# Designing a minibinder against ribosomal protein bS6c

The target is small ribosomal subunit protein bS6c from Florideophyceae.

Target sequence: MNLNQYEIIYILKPDVTEAVNLELVNSYKSLLKKNGGQNIVVQHRGRRHLSYNISQYYDGIYVQVNYESNGSLVGIIEKSMRFNENILRYLTVKKS

Starting binder: GEEEEVAVRNPAAMRKVLRMIERGEIMISGARSREDLDELFDEYLSFRYPGLSPSEKRLLRKAFRAVLAEKARRGLYPEFLTEKIKRLLQ

Predicted complex (target, then binder):
């Protein structure tokens, strides 16, 4: 059984605290593990200037998550991010 | 065409992104409008490929939309995604 490699980059509101950021990371890691995600790697990419303003925000906190799964997990994690009010933007790329 | 040929400063990055586009490897479910689709794509390129010029990004954005439209027209996506793409690209 072959797994695909995925990378999701999500951007948090700049006023999100380090504690809330960590809670979200742990929540997403748990969601991925619960649904068969493997080799989960999180990279905190820091506060960065946005290429386009989103609402009134000019900056965002970038987090990169790499994981391996079959294709159904992409929709699950993206749906969770869509409904999280601390997330300004997210994008998934298949790396395999 | 009248359009000036843009010098490709980053051919390896251009080829890599074009291949990702052709293979459908860039997911669009986070886009809520045509403008959002463009902004999401440009944000990704700026994050992952900061050396790309504005002209190179513009070319890749055009290619991305063209491939999305073509694949949706050919029925290569699930119906919900096809519907989303048609709405985004109107």
């Amino acid at each position: 059984m072959n797994l695909n490699q995925y990378e999701i980059i999500y951007i948090l509101k700049p006023d999100v605290t380090e504690a809330v950021n960590l809670e979200l990371v742990n929540s997403y890691k748990s969601l991925l593990k619960k649904n068969g995600g493997q080799n989960i790697v999180v990279q905190h990419r820091g506060r960065r200037h946005l290429s386009y303003n989103i609402s009134q925000y000019y900056d965002g906190i970038y987090v990169q998550v790499n994981y391996e799964s079959n294709g159904s997990l992409v929709g699950i994690i993206e749906k969770s991010m869509r409904f999280n009010e601390n997330i300004l933007r997210y994008l998934t790329v298949k790396k395999s | 065409g009248e359009e000036e040929e843009v010098a490709v400063r980053n051919p390896a990055a251009m080829r890599k992104v074009l291949r990702m586009i052709e293979r459908g490897e860039i997911m669009i479910s986070g886009a809520r409008s045509r403008e959002d689709l463009d902004e999401l794509f440009d944000e990704y390129l700026s994050f992952r490929y900061p050396g790309l010029s504005p002209s190179e990004k513009r070319l890749l954005r055009k290619a991305f939309r063209a491939v999305l439209a073509e694949k949706a027209r050919r029925g290569l996506y699930p119906e919900f995604l096809t519907e989303k793409i048609k709405r985004l690209l109107q």

Every structure and binding effect here is computed, so treat each as a presumably sensible guess that has not been measured.

## Helix 3 and the loop before it

The first variant is E39R/S46V, both in the binder's helix 3. Glu39 rests against target Tyr52 and forms a salt bridge with target Arg89, while Ser46 hydrogen-bonds to target Ser51. The variant is predicted to bind less strongly than the start, which remains the working design. Arg39 keeps the tyrosine contact but loses the salt bridge, and Val46 makes no lasting contact. A positive charge near target Arg89 may be unwelcome, though the lost hydrogen bond could also matter.

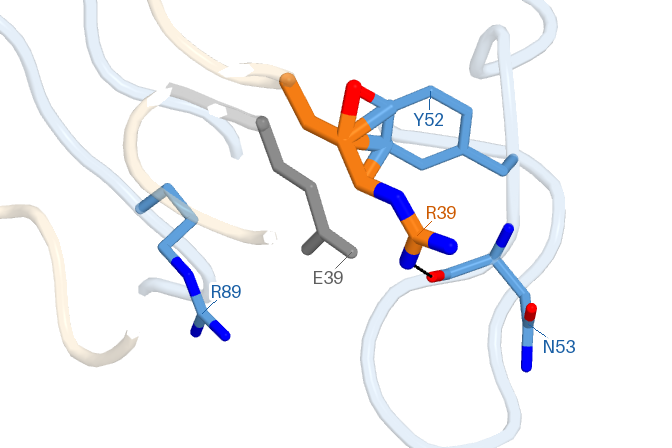
E39R near target Tyr52, Asn53 and Arg89, with the old side chain gray, the new one orange and target residues blue. Dashes in these pictures mark polar contacts in a single prediction; the text goes by what most predictions agree on, which may be fewer bonds.

Next comes E25A/E39D/E43Y/R48Y. In the binder's loop, Glu25 pairs backbone to backbone with target Lys94. In helix 3, Glu39 bridges to target Arg89, Glu43 hydrogen-bonds to target Ser51 and Tyr62, and Arg48 bridges to target Glu7. Carrying these swaps, the modelled complex appears far less stable than the working design. The binder cannot be placed reliably, so the contacts offer no explanation.

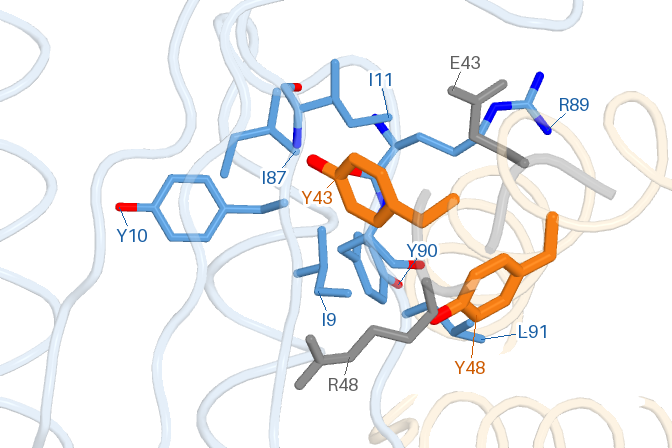
E43Y and R48Y laid onto the earlier design's pose, with target residues including Ile9, Ile11, Arg89 and Leu91.

I26E/R48Y changes loop residue Ile26, which leans on target Leu91, and binder Arg48, the partner of target Glu7. Much weaker binding is computed, with no dependable pose. A carboxylate is probably a poor neighbor for leucine, but losing the salt bridge may contribute too.

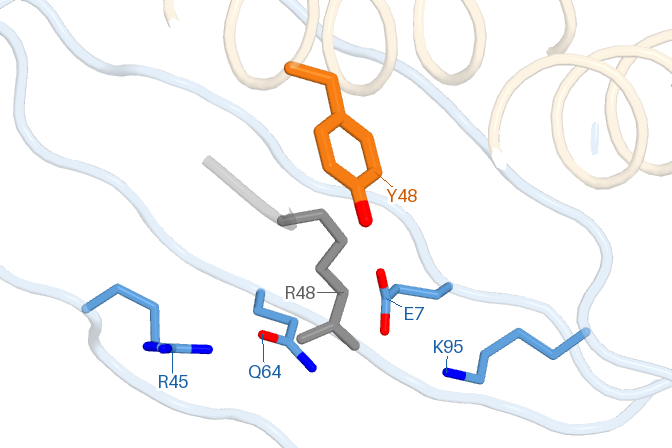
R48Y laid onto the earlier design's pose, near target Glu7, Arg45, Gln64 and Lys95.

E25N/G30S stays within the loop, where Glu25 pairs with target Lys94 and Gly30 only grazes target Tyr90. This variant is predicted to bind more strongly and becomes the working design. Asn25 preserves the backbone pairing, which needs no charged side chain. Ser30 now lies against target Tyr90 and hydrogen-bonds to its backbone. That could help in this setting, although neither swap is tested alone.

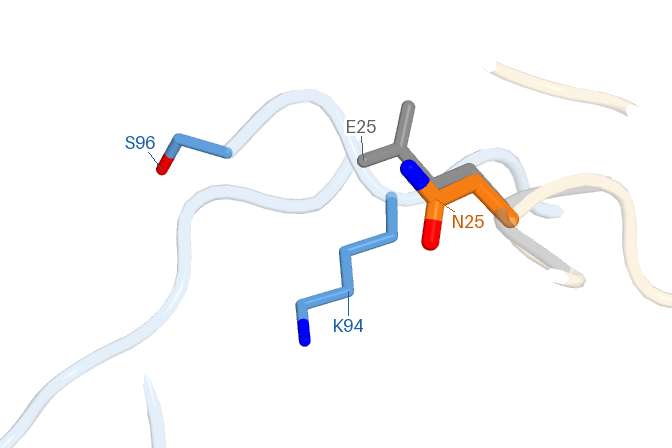
E25N beside target Lys94 and Ser96.

M14F/Y49W alters Met14 in helix 2 and Tyr49 just past helix 3, neither in steady contact with the target. With this pair, the modelled complex appears far less stable than the working design. The new rings also stay off the target, while binder Leu40 loses target Leu91 and binder Met27 picks up target Tyr6. The larger side chains may act indirectly, by disturbing the binder's own packing.

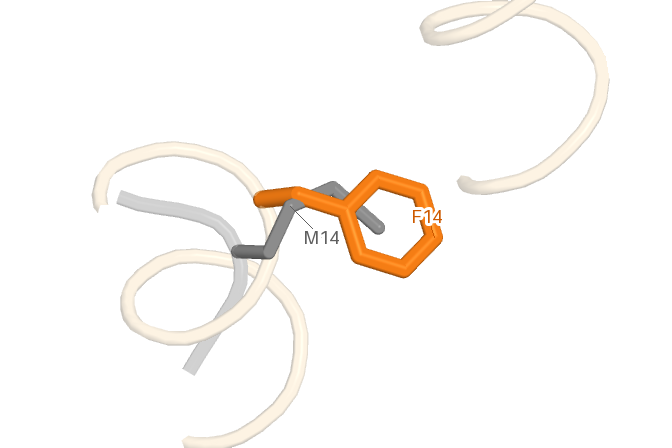
M14F, with no target residue close enough to be drawn.

## Around binder position 43

E43L/F47M changes neighboring turns of helix 3. Glu43 touches target Ile11 and hydrogen-bonds to target Ser51 and Tyr62, while Phe47 sits among target Ile9, Arg45, Arg48 and Tyr62. The computed result is weaker binding. Leu43 touches only target Tyr62, and Met47 keeps the ring's neighbors. Leucine may fit poorly in return for the bonds it gives up, or flexible methionine may fill its site less well than a flat ring.

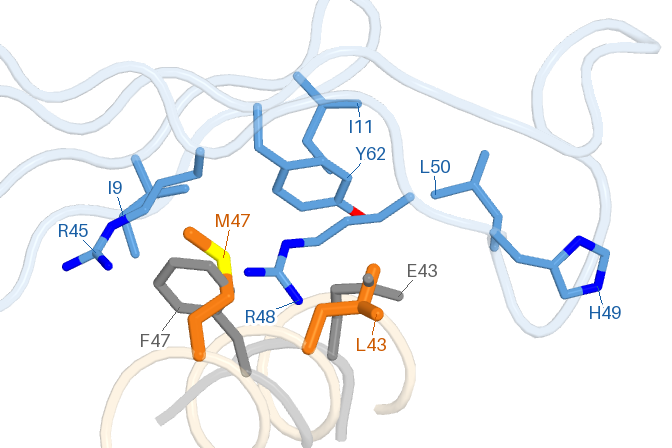
E43L and F47M among target residues including Ile9, Ile11, Arg45, Arg48 and Tyr62.

In R19E/N25A/S30R/F47E, Arg19 of helix 2 has no regular target partner, Asn25 and Ser30 hold the loop against target Lys94 and Tyr90, and Phe47 fills the site by target Ile9. The variant is expected to bind far less strongly than the working design. Its placement is too uncertain to read contacts from. Burying a charge in place of Phe47 is one plausible cost among several.

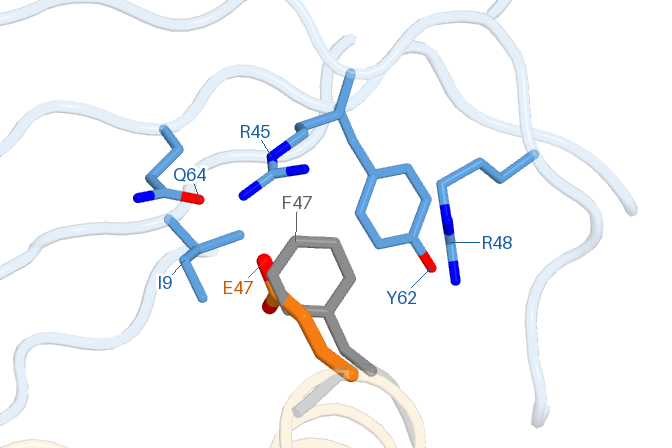
F47E laid onto the earlier design's pose, among target Ile9, Arg45, Arg48, Tyr62 and Gln64.

M27L/E43S swaps loop residue Met27, whose backbone pairs with target Thr92, along with Glu43, the partner of target Ser51 and Tyr62. The predicted complex appears less stable than the working design. Leu27 retains the pairing, but Ser43 hardly reaches target Tyr62, and binder Leu40 loses target Leu91. Serine seems to give up glutamate's hydrogen bonds without supplying useful packing.

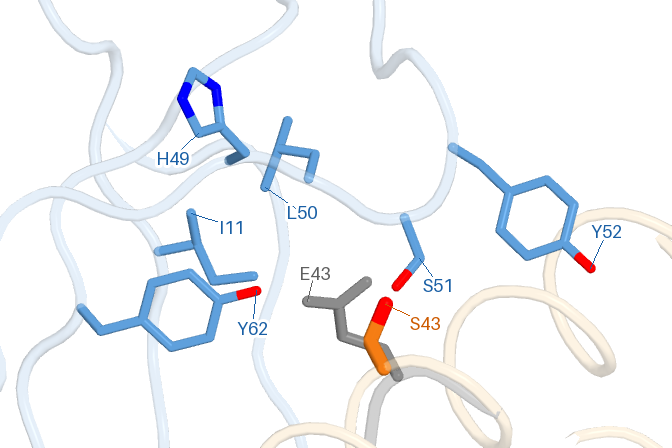
E43S near target residues including Ile11, Ser51 and Tyr62.

M27H/E43L revisits the same positions, facing target Thr92 and the target's Ser51 and Tyr62. Weaker binding is computed. His27 keeps the backbone pairing and Leu43 meets target Tyr62, but binder Ile26 slips off target Leu91 and binder Tyr44 off target Ile9. The fit may loosen across the interface, and either swap could be responsible.

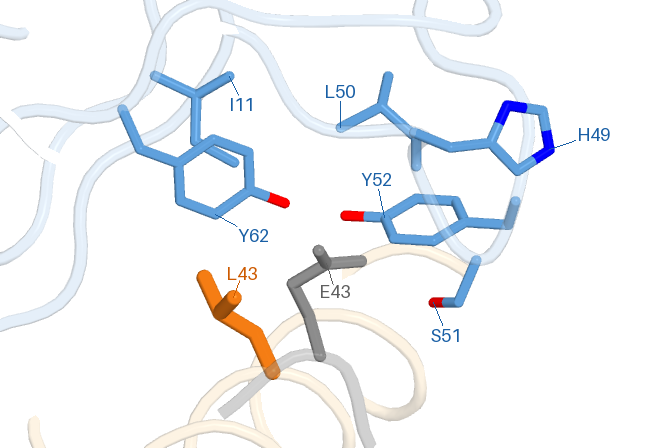
E43L near target residues including Ile11, Ser51 and Tyr62.

E39V/E43A replaces two acids in helix 3: Glu39, against target Tyr52 and Arg89, and Glu43, bonded to target Ser51 and Tyr62. The variant is predicted to bind more strongly, so both swaps join the working design. Val39 rests on target Tyr52 and Ala43 on target Tyr62. Binder Ile26 gains target Val93, and binder Ser30 and Arg32 settle against target Arg89.

The acids' polar bonds are gone, as are binder Arg48's salt bridge and binder Tyr44's contacts with target Ile9 and Leu91. Perhaps small nonpolar side chains seat the helix better and avoid the cost of stripping water from charged groups. That would fit the poorer results with bulkier leucine and polar serine at 43, but the credit belongs to the pair.

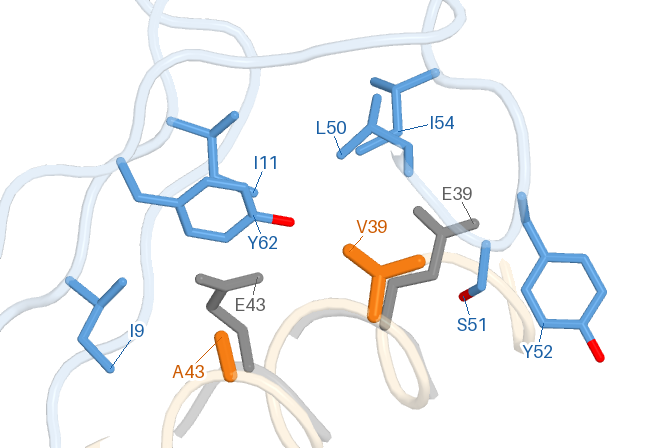
E43A and E39V with the old binder laid onto the new pose, near target residues including Ser51, Tyr52 and Tyr62.

## The loop and the helix face from 35 to 48

N25E/M27I/V39R/F47L involves the loop residues paired with target Lys94 and Thr92, Val39 on target Tyr52, and Phe47, which now also reaches target Gln64. Carrying these swaps, the modelled complex appears less stable than the working design. The loop pairing survives and Arg39 still meets the tyrosine, but Leu47 misses target Tyr62 and Gln64. An underfilled site is a reasonable suspect, as is the return of arginine at 39.

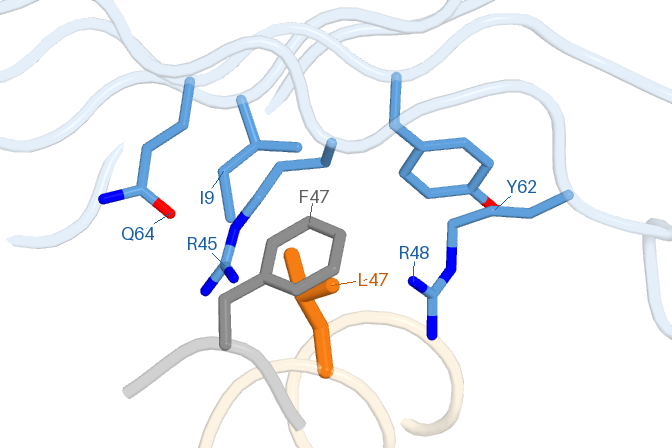
F47L among target Ile9, Arg45, Arg48, Tyr62 and Gln64.

E35R/V39R/F47Y/R48H runs along helix 3. Glu35 and Val39 touch target Tyr52, Phe47 lies against target Ile9 and its neighbors, and binder Arg48 is near the like charge of target Lys95. Computed binding is much weaker, and no trustworthy pose emerges. The added arginines might be repelled by target Arg89, though that is only a guess.

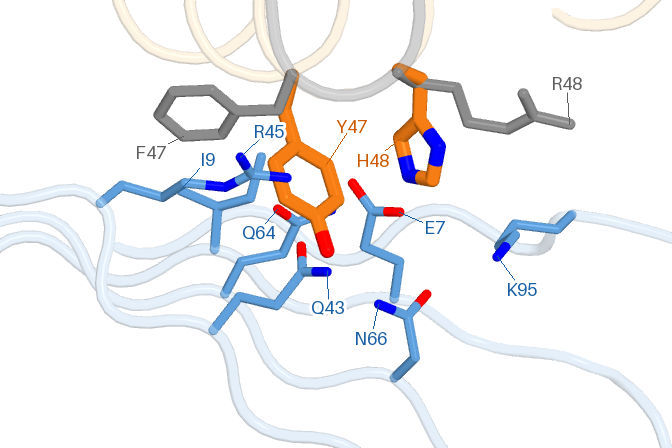
F47Y and R48H laid onto the earlier design's pose, near target residues including Glu7, Arg45, Gln64 and Lys95.

N25W/M27L/S29G/D36E changes the loop partners of target Lys94 and Thr92, plus Ser29, which hydrogen-bonds to target Glu78, and Asp36, which bridges to target Arg89. The variant is predicted to bind far less strongly than the working design. There is no reliable arrangement to inspect. Glycine removes a hydroxyl and may loosen the loop, while the longer acid could misalign the salt bridge.

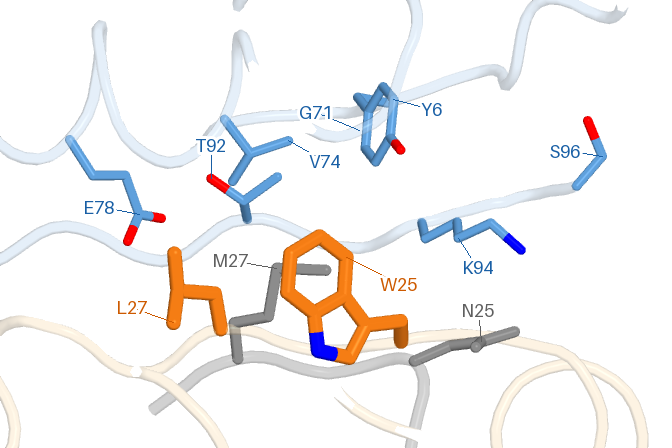
M27L and N25W with target residues including Tyr6, Glu78, Thr92 and Lys94.

R23Y/L40I combines Arg23, a helix 2 residue without a steady target contact, with Leu40, which nestles among target Ile11, Arg89, Tyr90 and Leu91. The modelled complex appears far less stable than the working design. Ile40 retains only target Arg89 and Leu91, and binder Ala43 leaves target Tyr62. Isoleucine branches closer to the backbone and may fit less well, although Tyr23, still off the target, could act through the binder's fold.

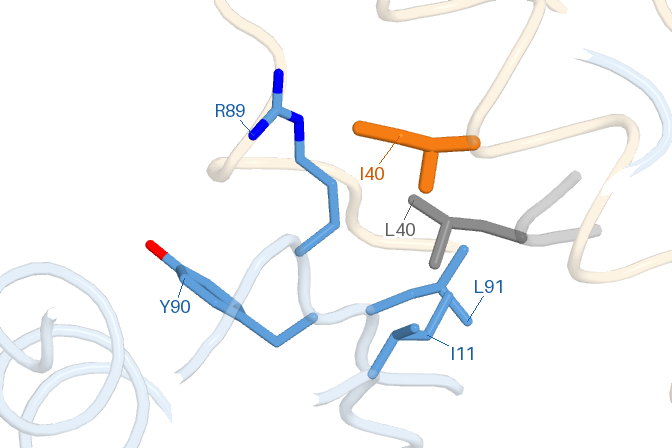
L40I among target Ile11, Arg89, Tyr90 and Leu91.

M27S/F47W shrinks the loop residue on target Thr92 and enlarges the ring beside target Ile9, Tyr62 and Gln64. The computation gives much weaker binding. Ser27 keeps the backbone pairing and adds a hydrogen bond to target Glu78, while Trp47 loses target Gln64 but keeps its other neighbors. Tryptophan may be awkwardly large here, or methionine's bulk may be missed.

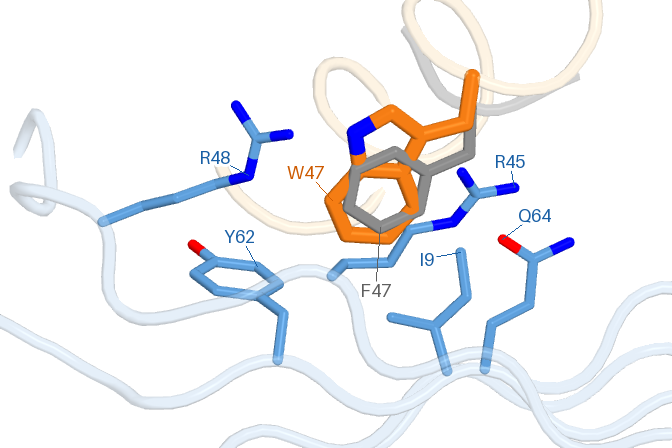
F47W among target Ile9, Arg45, Arg48, Tyr62 and Gln64.

In S30G/R34K/P54R/F80W, only Ser30 has steady target contacts, hydrogen-bonding with Arg89 and Tyr90. Binder Arg34, Pro54 and Phe80 lie in helices 3, 4 and 5. The variant is predicted to bind more strongly, and all four swaps enter the working design. Gly30 merely brushes its former partners, the other new residues stay off the target, and binder Tyr44 regains target Ile9. These contacts do little to explain the gain, which may arise within the binder. They do suggest that Ser30's hydrogen bonds are dispensable.

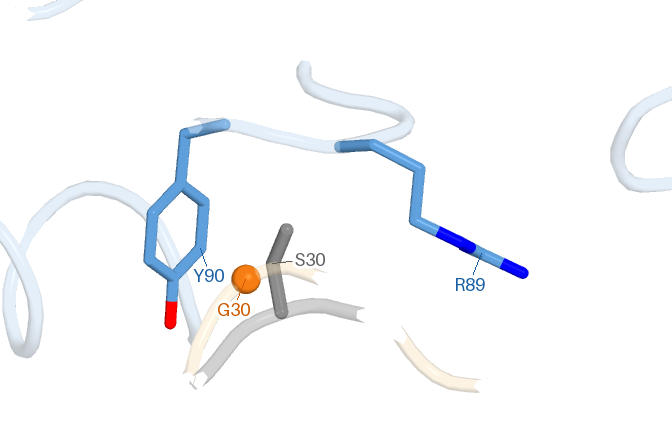
S30G beside target Arg89 and Tyr90.

## The site around binder Phe47

N25Q/E35L/L40M/F47Q affects Asn25 on target Lys94, Glu35 on target Tyr52, Leu40 by target Ile11 and Leu91, and Phe47 by target Ile9 and Tyr62. With these swaps, the predicted complex appears far less stable than the working design. Gln25 holds the pairing, but Leu35 loses its contact and Met40 loses target Ile11. Gln47 hydrogen-bonds to target Gln64 while leaving target Arg48 and Tyr62. The lost packing probably outweighs the polar gains.

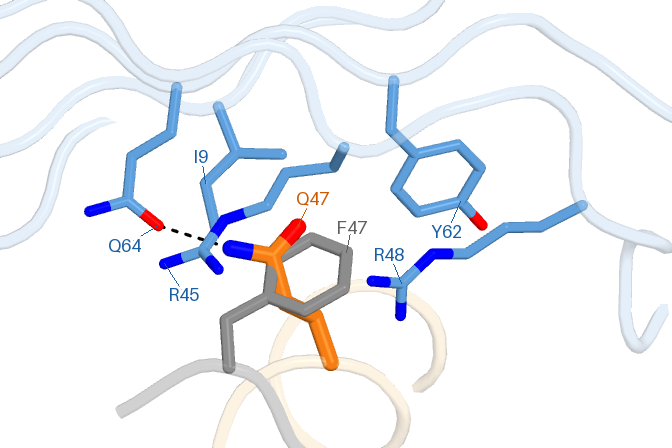
F47Q among target Ile9, Arg45, Arg48, Tyr62 and Gln64.

D36A/F47Y removes the acid bridging to target Arg89 and adds a hydroxyl to the ring lying against target Arg45 and Gln64. Much weaker binding is computed. Tyr47 keeps all of phenylalanine's neighbors and hydrogen-bonds to target Arg45 and Gln64. However, Ala36 scarcely meets target Arg89, and binder Arg32 loses it as well. The missing salt bridge is a likely cost, though burying the hydroxyl could be another.

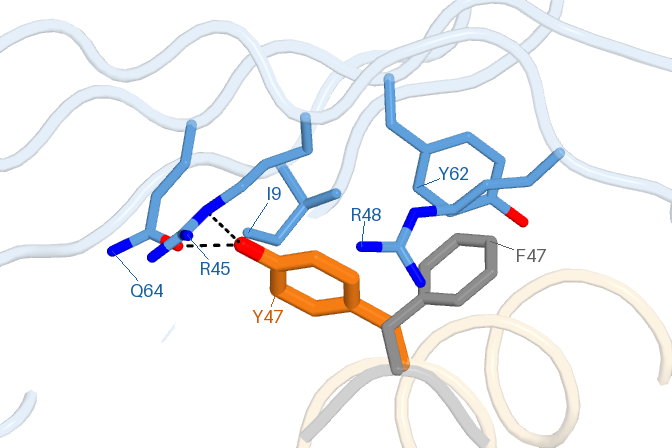
F47Y with the old binder laid onto the new pose, among target Ile9, Arg45, Arg48, Tyr62 and Gln64.

R23M/F47M changes Arg23, which has no steady target partner, and Phe47, set among target Ile9, Arg45, Arg48, Tyr62 and Gln64. The variant is expected to bind far less strongly than the working design. Met23 stays off the target, Met47 loses target Gln64, and binder Tyr44 loses target Glu7. Methionine again may be a poor substitute for the ring. Still, both variants that replace Arg23 fare badly, so that residue may support the binder itself.

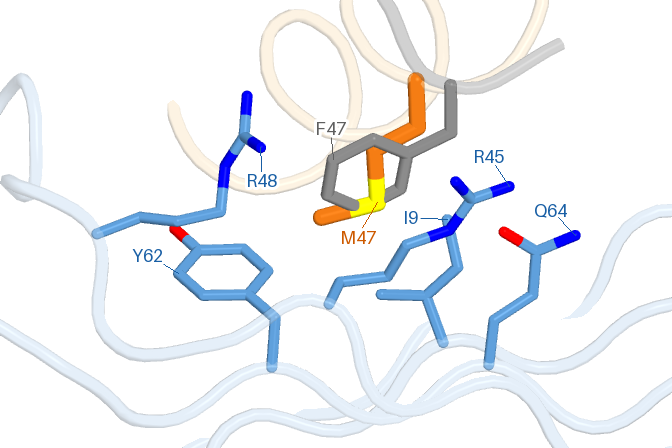
F47M among target Ile9, Arg45, Arg48, Tyr62 and Gln64.

## The whole interface

The best design is the one reached with S30G/R34K/P54R/F80W. Because position 30 returns to glycine, it differs from the start by E25N/R34K/E39V/E43A/P54R/F80W. It is predicted to bind far better than the start, with a confidently modelled interface.

Final binder: GEEEEVAVRNPAAMRKVLRMIERGNIMISGARSKEDLDVLFDAYLSFRYPGLSRSEKRLLRKAFRAVLAEKARRGLYPEWLTEKIKRLLQ

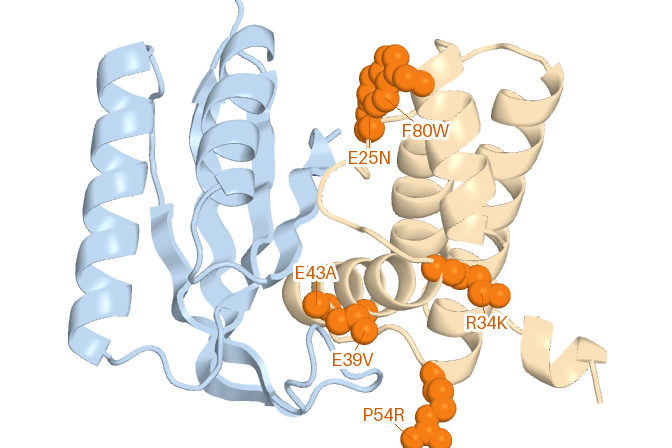
The whole final complex, with the target pale blue, the binder pale orange and side chains that differ from the start as orange spheres.

The predictions favor a binder that pairs a loop with the target's strand and lays a largely nonpolar helix face alongside. In the loop, Asn25 and Met27 make backbone bonds to target Lys94 and Thr92, and these survive several side-chain changes. Hydrophobic Ile26 covers target Leu91 and Val93, with binder Met20 also on the valine, and Ser29 offers a hydrogen bond to target Glu78.

On helix 3, the favored combination is aspartate at 36 for target Arg89, leucine at 40 for the patch around target Ile11 and Leu91, and small nonpolar residues at 39 and 43 for target Tyr52 and Tyr62. Aromatic Tyr44 spans target Glu7, Ile9 and Val93. Phenylalanine is favored at 47: every variant replacing it is predicted to bind more weakly, though each also carries other swaps.

With the same caution about combined swaps, the predictions discourage arginine at 39, leucine or serine at 43, a charge at 26 or 47, and replacing binder Arg23 or Arg48. They also show that positions off the interface can matter, and they suggest that a snug fit serves this target better than extra hydrogen bonds.